Reading a helix: a nanobody on the acidic face of a NUDIX enzyme

The binder here is a nanobody, and the surface it covers is one face of a helix plus the loops beside it. That face is mixed: a greasy strip runs along it, with several acidic side chains and one arginine around the strip. The target is ADP-ribose pyrophosphatase YjhB from Rhizobiaceae, a member of the NUDIX family, enzymes that typically cleave nucleoside diphosphates linked to another group. The sequence used may be a single domain of it. Every structure and every outcome below is computed, not measured in a laboratory.

Target: MTASPPPALASSAIVVRNGRYLLVRRSKPPSADMFAFPGGRAEPGETPAETAVRELFEETGITGSVPVLFATYDLPVDTADGAGGRHFFLSVFRVEADIDAEAVAGDDAASLGWYTAAEIADLPAPPSVRDCIARLEAMRE

Starting nanobody: DVQLVESGGGLVQPGGSLRLSCAASESISSIYVLAWYRQGPGEQRELVAVIFLGGKTKYADSVKGRFTISRDNAKNMVYLLMSNLRPEDTAVYYCNRGASAPWGQGTQVTVSS

Co-folded model of the target and the binder:
């Protein structure tokens, strides 16, 4: 093969409740114990927004609505986001969910939780997650 | 706010078929997740089938191969085609945009000889 493959498309969903961000803890190597927004690879024919809402449901049971694109990241194969050596283009959406929604970890996540920005600072999290949190916290002022 | 009203339930013999319908009060073309749930006597409500805006579907293991969820955005309808029904499929069936939305009255399906 003489040409690099195009990046795989992935999306994730930011859900905020009472100043806390929904994160999932990854259960599989090499990213085991990394905390990230719910998300994953696009299915054939999905838009980035559809991917974000579907992955949110699959990983947490939360039905999201009104996905709004917040940020994009080009994640080369050696990225700290733990992409397993695959080039990804990540679209991150802010997604609304019912304030009373219960989140239940799916098969791919070791656990999930609601974390403040301060708590996330002490967690192993990808640079894209840290960037999104920093930007969102700056908007709250 | 979108209201979802279920219909199409009834009494059916084992091995029979039914099609449940869910009518939405407003357009569903921008609703990313639509699902059927059921609750049997004395049981917790459980997810049966889900359809995403892009058309992907997922099913509970207990109904795979027998039930088919579909959506018709033009008619604002969600359907559940149930085939090869068993007594354990007896339940009230609910259509919903996910667990967080208010539940309707549901539609009773009873599978009995």
């Amino acid at each position: 093969m003489t040409a690099s493959p195009p990046p795989a498309l992935a999306s994730s969903a930011i859900v905020v409740r009472n100043g806390r961000y929904l994160l999932v803890r990854r259960s599989k190597p090499p990213s085991a114990d990394m905390f990230a927004f719910p998300g994953g690879r696009a299915e054939p024919g999905e838009t980035p927004a559809e991917t974000a809402v579907r992955e949110l449901f699959e990983e947490t049971g939360i039905t999201g609505s009104v996905p709004v694109l917040f940020a994009t990241y080009d994640l080369p194969v050696d990225t700290a986001d733990g992409a397993g050596g695959r080039h990804f283009f990540l679209s991150v959406f802010r997604v609304e969910a019912d304030i009373d929604a219960e989140a239940v970890a799916g098969d791919d996540a070791a656990s999930l939780g609601w974390y403040t920005a301060a708590e996330i600072a002490d967690l192993p999290a990808p640079p894209s997650v840290r960037d999104c949190i920093a930007r969102l916290e700056a908007m709250r002022e | 706010d979108v209201q979802l009203v279920e219909s199409g339930g009834g009494l059916v013999q084992p091995g029979g078929s039914l099609r449940l319908s869910c009518a939405a009060s407003e357009s569903i073309s921008s609703i990313y997740v639509l699902a059927w749930y059921r609750q049997g006597p004395g049981e917790q409500r459980e997810l049966v089938a889900v359809i995403f805006l892009g058309g992907k579907t997922k099913y509970a293991d207990s109904v795979k191969g027998r039930f088919t969820i579909s959506r018709d955005n033009a008619k604002n309808m969600v359907y559940l085609l149930m085939s090869n029904l068993r007594p354990e499929d007896t339940a009230v069936y609910y259509c919903n945009r996910g667990a967080s939305a208010p539940w309707g009255q549901g539609t009773q399906v009873t599978v009995s000889s």

Residues are numbered sequentially along each chain. On the target, the helix offers Ala49, Glu50, Val53, Arg54, Phe57 and Glu58, and the loops add Glu43, Glu46, Thr63, Gly64, Pro67 and Asp98. In the starting nanobody, Tyr32 from the first binding loop lies against target Ala49, Glu50, Val53 and Pro67, while Val33 touches Thr63. Val50 and Phe52 from the second loop, with Leu47 from the framework, cover target Phe57. Two lysines, Lys56 and Lys58, face the acidic residues. Each design below changes the template, meaning the best design so far.

The first design puts phenylalanine in place of Lys58, in the second binding loop. Predicted affinity is lower, and the template stays as it is. Lys58 forms a salt bridge with target Glu58. The model finds no placement it can trust for the variant, so the new contacts are unknown. Phenylalanine carries no charge, and losing the partner for Glu58 is a likely reason for the drop.

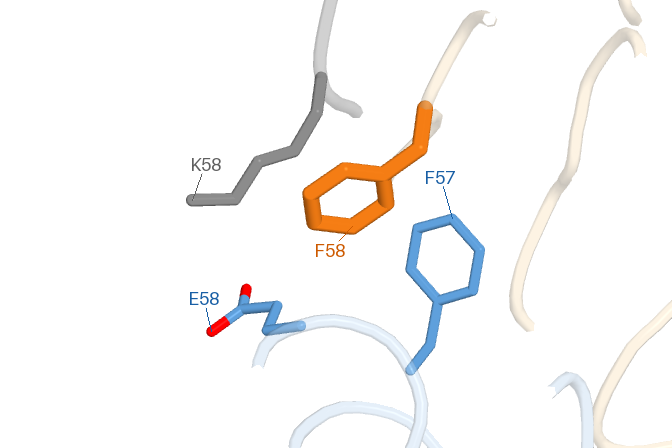
Phenylalanine in place of Lys58 near target Phe57 and Glu58, with the old side chain in gray, the new one in orange and the target's residues in blue. In every panel, a dashed line is a polar contact in that particular model; the text follows the consensus of the predictions, so the two can differ.

Next, glutamate replaces Phe52, also in the second loop. Predicted affinity is lower, so the template is again unchanged. Phe52 rests against target Arg54 and Phe57. The variant's position is too uncertain to read, but the swap trades an aromatic ring for a negative charge beside target Phe57, which probably costs more than any attraction to Arg54 returns.

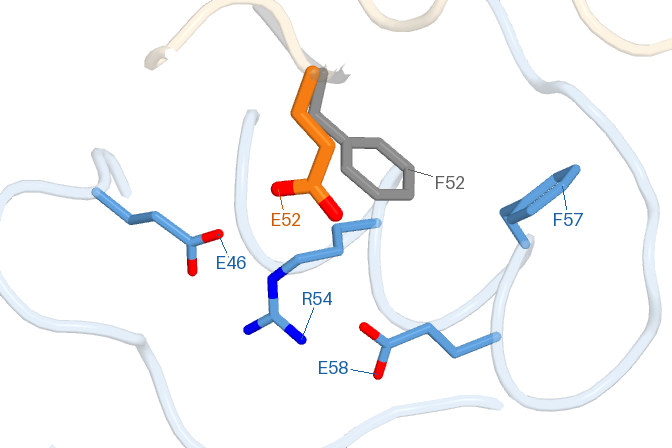
Glutamate in place of Phe52, laid onto the earlier design's pose, with target Glu46, Arg54, Phe57 and Glu58.

Two swaps come together in the following design: threonine in place of Lys56 in the second loop, and threonine in place of Ser100 in the third. Predicted affinity is higher, and this pair becomes the template. Lys56 had salt bridges with target Glu43 and Glu58 but also sat close to the like-charged Arg54. Thr56 gives up those salt bridges and lies against Arg54, perhaps easing that repulsion. Thr100 makes only slight contact with Thr63 and Asp98. The whole pose shifts too, bringing Val33 onto Phe57 and Phe52 onto Glu58, so neither swap can be credited alone.

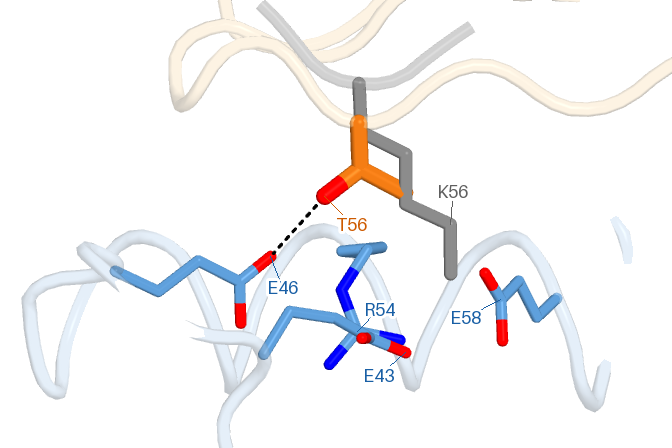
Threonine in place of Lys56, near target Glu43, Glu46, Arg54 and Glu58.

Leucine in place of Gly54 is the next swap, at a spot in the second loop that only grazes target Glu50. Predicted affinity is much lower, and the template holds. No reliable pose emerges for the variant. Glycine has no side chain, so a bulky greasy one here may simply lack room or a suitable partner next to an acidic residue.

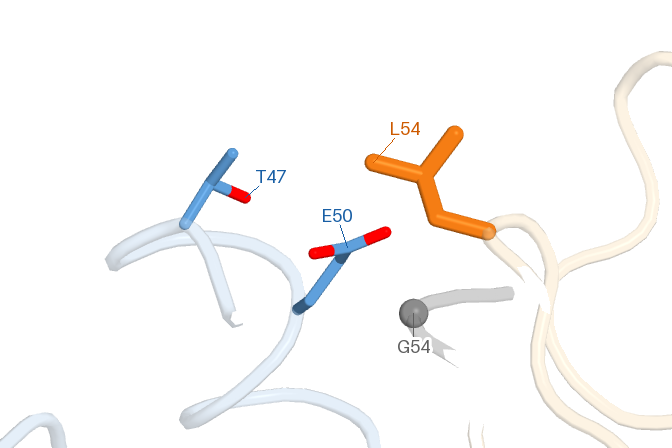
Leucine in place of Gly54, near target Thr47 and Glu50.

Another design combines glutamate in place of Val33 with leucine in place of Arg97. Predicted affinity is much lower, and the pair is dropped. In the template, Val33 touches target Phe57 and Thr63, while the backbone of Arg97 hydrogen-bonds to Thr63. The variant has no dependable pose. A charge where a small greasy side chain met Phe57 is a plausible problem, but the two swaps are not separated.

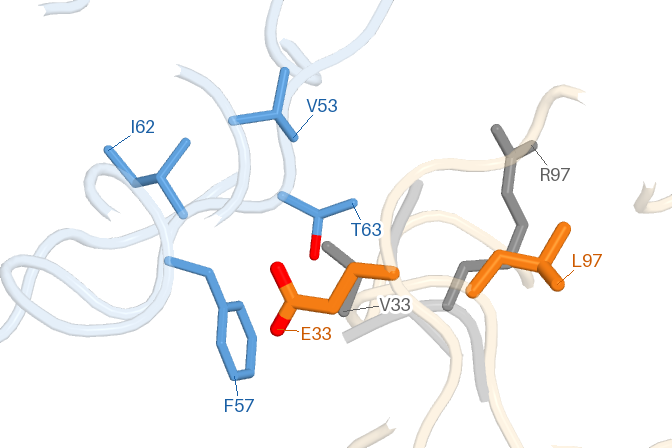
Glutamate in place of Val33 and leucine in place of Arg97, laid onto the earlier design's pose, with target Val53, Phe57, Ile62 and Thr63.

Position 52 returns with aspartate in place of Phe52. Predicted affinity is much lower, and the template is kept. Phe52 now covers target Arg54, Phe57 and Glu58. Aspartate is smaller than phenylalanine and negatively charged, so it probably cannot replace that greasy cover, and it would sit near an acidic neighbor. The modelled position of the variant is too unsure to show what it touches.

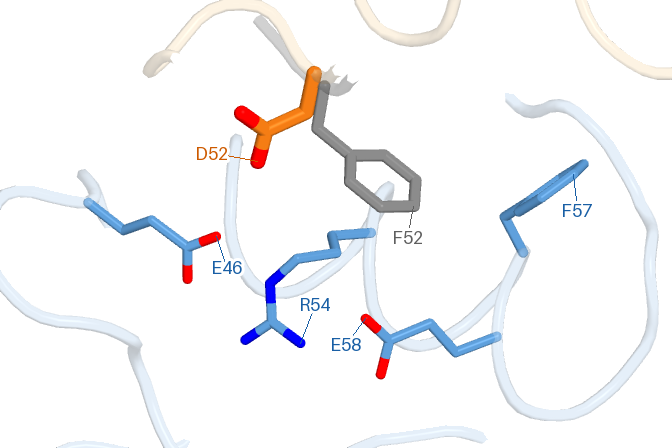
Aspartate in place of Phe52, laid onto the earlier design's pose, with target Glu46, Arg54, Phe57 and Glu58.

The next design pairs threonine in place of Val33 with leucine in place of Thr100. Predicted affinity is much lower, leaving the template untouched. Val33 touches target Phe57 and Thr63, and Thr100 lightly meets Thr63 and Asp98. With no trustworthy pose to inspect, the contacts cannot say which swap matters more. One makes a greasy position more polar; the other makes a polar position greasy.

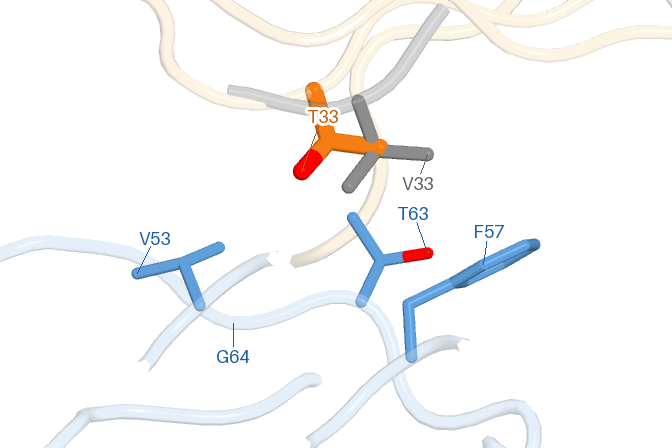
Threonine in place of Val33, near target Val53, Phe57, Thr63 and Gly64.

Tryptophan in place of Val50 comes next, in the second loop against target Phe57. Predicted affinity is much lower, and Val50 remains in the template. Two aromatic rings might seem a natural match, yet the model cannot place this variant with confidence. Tryptophan is far larger than valine, so crowding is the likeliest explanation.

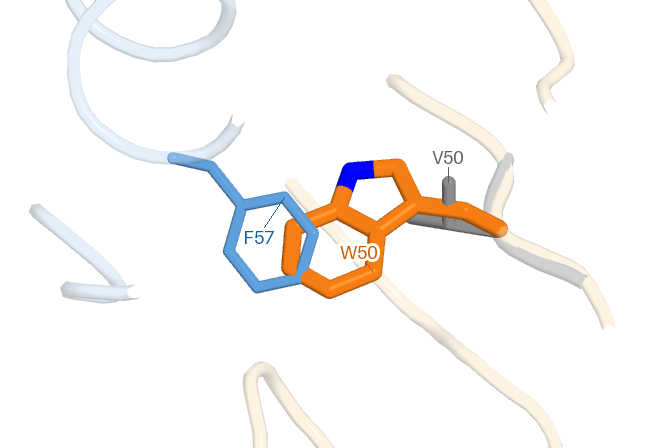
Tryptophan in place of Val50, laid onto the earlier design's pose, with target Phe57.

In this design, arginine replaces Tyr32 and tyrosine replaces Phe52. Predicted affinity is much lower, and neither swap is carried forward. Tyr32 lies against target Glu50, Val53 and Pro67; Phe52 covers Arg54, Phe57 and Glu58. Arginine could attract Glu50 but gives up an aromatic ring beside Val53 and Pro67, which may explain part of the loss. The pose is unclear, and the share due to the tyrosine is unknown.

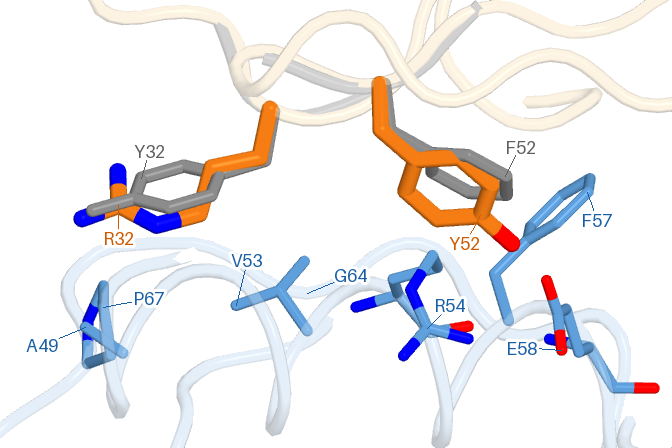
Arginine in place of Tyr32 and tyrosine in place of Phe52, laid onto the earlier design's pose, with target Ala49, Val53, Arg54, Phe57, Glu58, Gly64 and Pro67.

Phenylalanine in place of Val33 is then combined with serine in place of Leu53. Predicted affinity is much lower, so the template stands. Val33 meets target Phe57 and Thr63, and Leu53 lies against Glu50. The first swap adds bulk and the second removes it, and either change of size could disturb the fit. The variant gives no firm pose with which to choose between them.

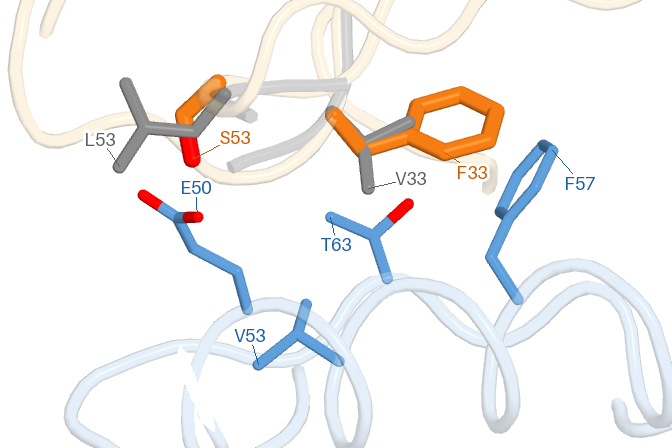
Phenylalanine in place of Val33 and serine in place of Leu53, laid onto the earlier design's pose, with target Glu50, Val53, Phe57 and Thr63.

Threonine in place of Val33 now appears alone. Predicted affinity is lower, and valine stays in the template. Here the pose is readable: Thr33 still touches target Phe57 but loses Thr63, and Phe52 loses its contact with Glu58. Threonine is close to valine in size but more polar, so the greasy character of valine probably matters. The drop is smaller than when leucine at position 100 came along, which suggests that leucine adds a cost of its own in that pairing.

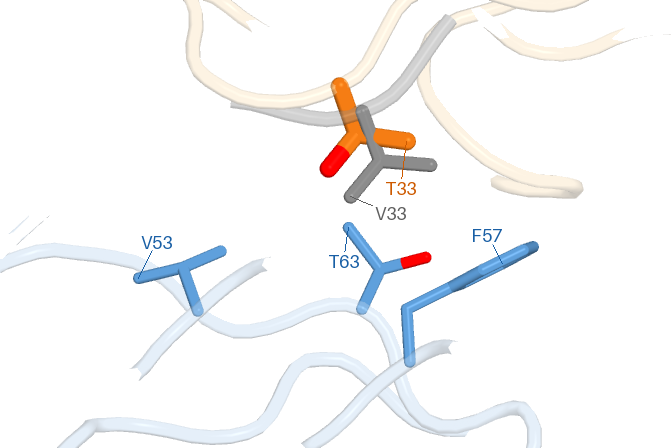
Threonine in place of Val33, near target Val53, Phe57 and Thr63.

Leucine in place of Val33 joins arginine in place of Thr56 in the next design. Predicted affinity is much lower, and the template does not change. Val33 lies on target Phe57 and Thr63, Thr56 on Arg54. Arginine at 56 would bring a positive charge back near Arg54, a reasonable suspect, but leucine is also larger than valine. Without a confident pose, the blame cannot be divided.

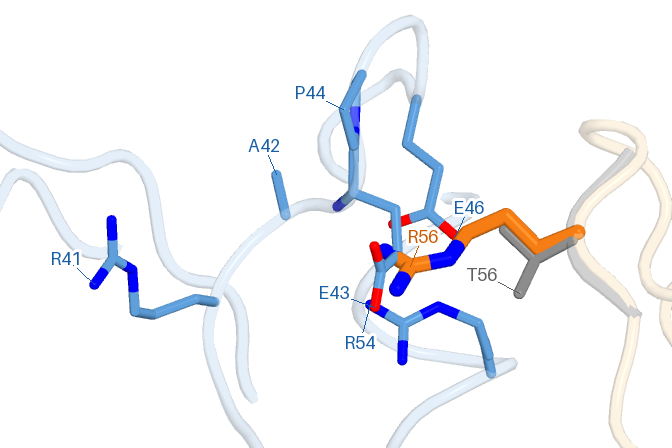
Arginine in place of Thr56, laid onto the earlier design's pose, with target Arg41, Ala42, Glu43, Pro44, Glu46 and Arg54.

At position 53 in the second loop, lysine takes the place of Leu53. Predicted affinity is higher, and Lys53 enters the template. Leu53 lay against target Glu50 without answering its charge. Lys53 keeps that contact and adds a salt bridge, the probable source of the gain. Phe52 loses its contact with Glu58 in this pose, evidently at a tolerable price.

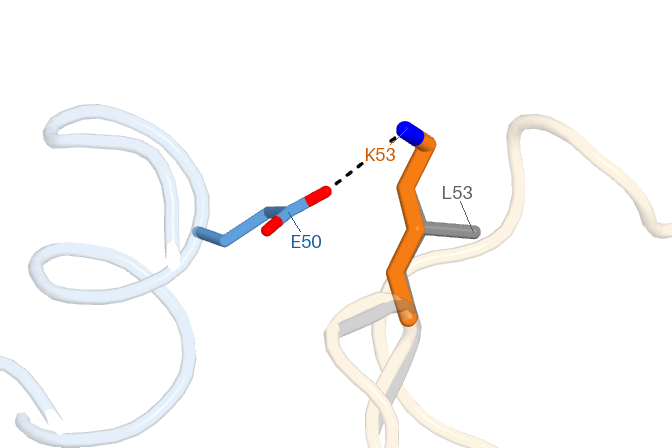
Lysine in place of Leu53, near target Glu50.

Phenylalanine in place of Tyr32 is a small swap that removes only a hydroxyl group. Predicted affinity is much lower, and tyrosine stays. The contacts do not explain this: Phe32 still lies against target Glu50, Val53 and Pro67, and even adds Ala49. The missing hydroxyl is the only chemical difference in the side chain, so it presumably matters, though the listed contacts do not show how.

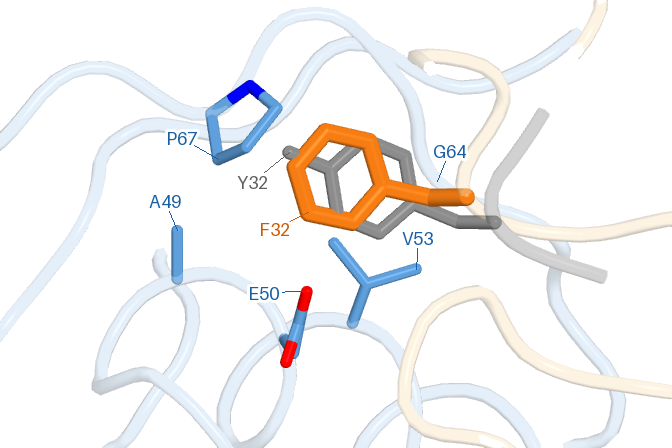
Phenylalanine in place of Tyr32, near target Ala49, Glu50, Val53, Gly64 and Pro67.

In the third loop, aspartate replaces Gly98. Predicted affinity is much lower, and the template keeps its glycine. The backbone of Gly98 hydrogen-bonds to target Thr63. Aspartate adds both a side chain and a negative charge, in a region where the target has its own Asp98, so crowding or repulsion could be to blame. The variant's pose is too uncertain to tell.

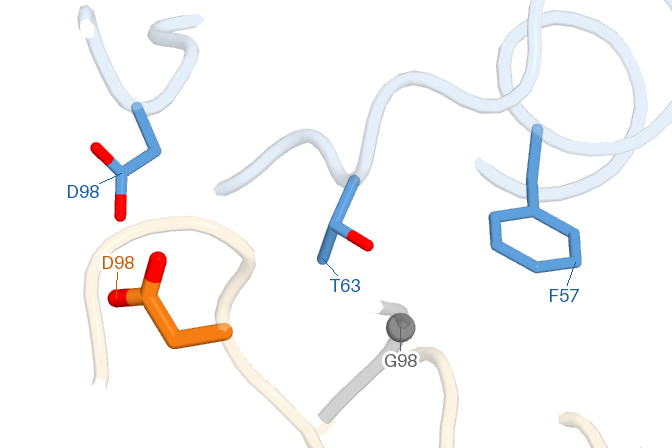
Aspartate in place of the binder's Gly98, laid onto the earlier design's pose, with target Phe57, Thr63 and Asp98.

Leucine in place of Phe52 tests a greasy side chain without a ring. Predicted affinity is much lower, and the swap is set aside. Phe52 lies against target Arg54 and Phe57. Leucine is also nonpolar, so greasiness alone seems not to be enough; the larger, aromatic surface of phenylalanine probably matters. No dependable pose is available to confirm it.

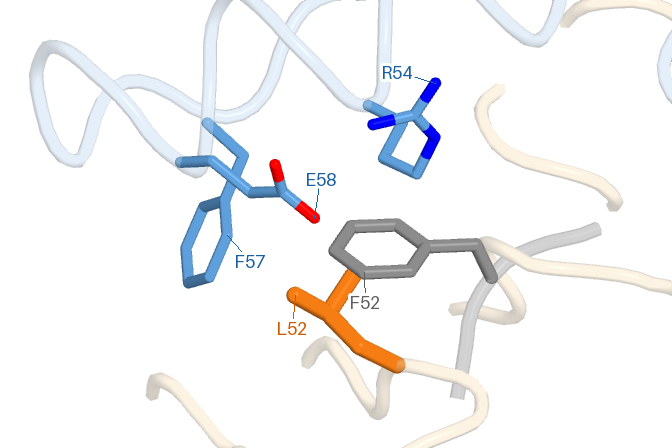
Leucine in place of Phe52, near target Arg54, Phe57 and Glu58.

Arginine in place of Lys58 keeps the positive charge but changes the group that carries it. Predicted affinity is higher, and Arg58 joins the template. Lys58 had a salt bridge with target Glu58 alone; Arg58 bridges both Glu43 and Glu58 and lies against Glu58. It also comes close to the like-charged Arg54, but the two acidic partners probably outweigh that. Thr56 gains a hydrogen bond to Glu46 as well.

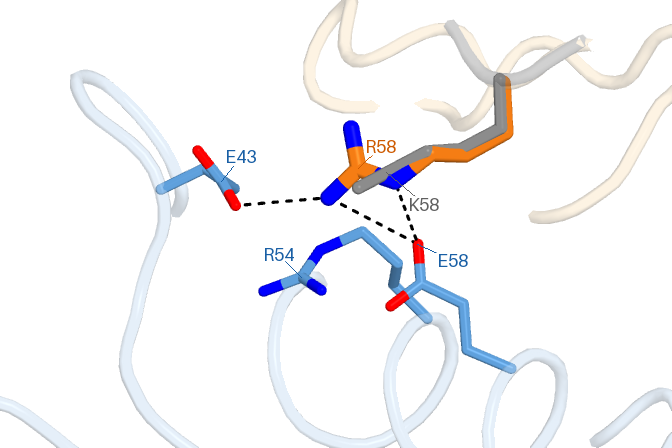
Arginine in place of Lys58, near target Glu43, Arg54 and Glu58.

This last template is the best design overall, with predicted affinity much higher than the starting nanobody's. It carries Lys53, Thr56, Arg58 and Thr100, and its modelled interface is a confident one.

Final nanobody: DVQLVESGGGLVQPGGSLRLSCAASESISSIYVLAWYRQGPGEQRELVAVIFKGGTTRYADSVKGRFTISRDNAKNMVYLLMSNLRPEDTAVYYCNRGATAPWGQGTQVTVSS

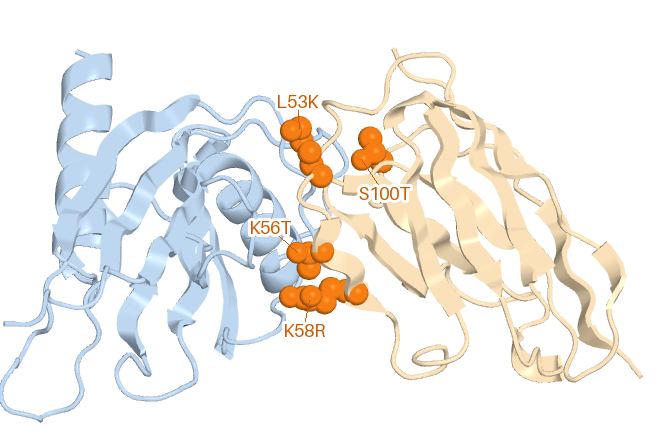
The whole final complex, with the target in pale blue, the binder in pale orange and the side chains that differ from the start as orange spheres.

What does this target want from a binder? The predictions favor a greasy center with positive charges placed around it. At the center is target Phe57, covered by Leu47, Val33, Val50 and Phe52. Position 52 favors phenylalanine: glutamate, aspartate and leucine each lower the predicted affinity on their own, while tyrosine was tried only alongside another swap. Position 33 favors valine. Threonine is worse by itself, and glutamate, phenylalanine and leucine all appear in losing pairs, so the case against those three is weaker. At position 50, keep the small valine and avoid tryptophan.

Around that center, charge should answer charge. Lysine at 53 suits target Glu50, and arginine at 58 suits Glu43 and Glu58, where uncharged phenylalanine does poorly. Positive charge is not welcome everywhere, though: near Arg54, position 56 appears to prefer a small polar threonine, although its swaps were always tested with others.

Tyrosine at 32 should stay, hydroxyl included, even though the contacts leave its value partly unexplained. Glycine is favored at 54 and 98, where the bulkier side chains tried are costly. The backbones of Arg97 and Gly98 both hydrogen-bond to target Thr63, so that stretch of the third loop is best left undisturbed. Threonine at 100 sits against target Asp98 in the final model, but its own contribution was never isolated.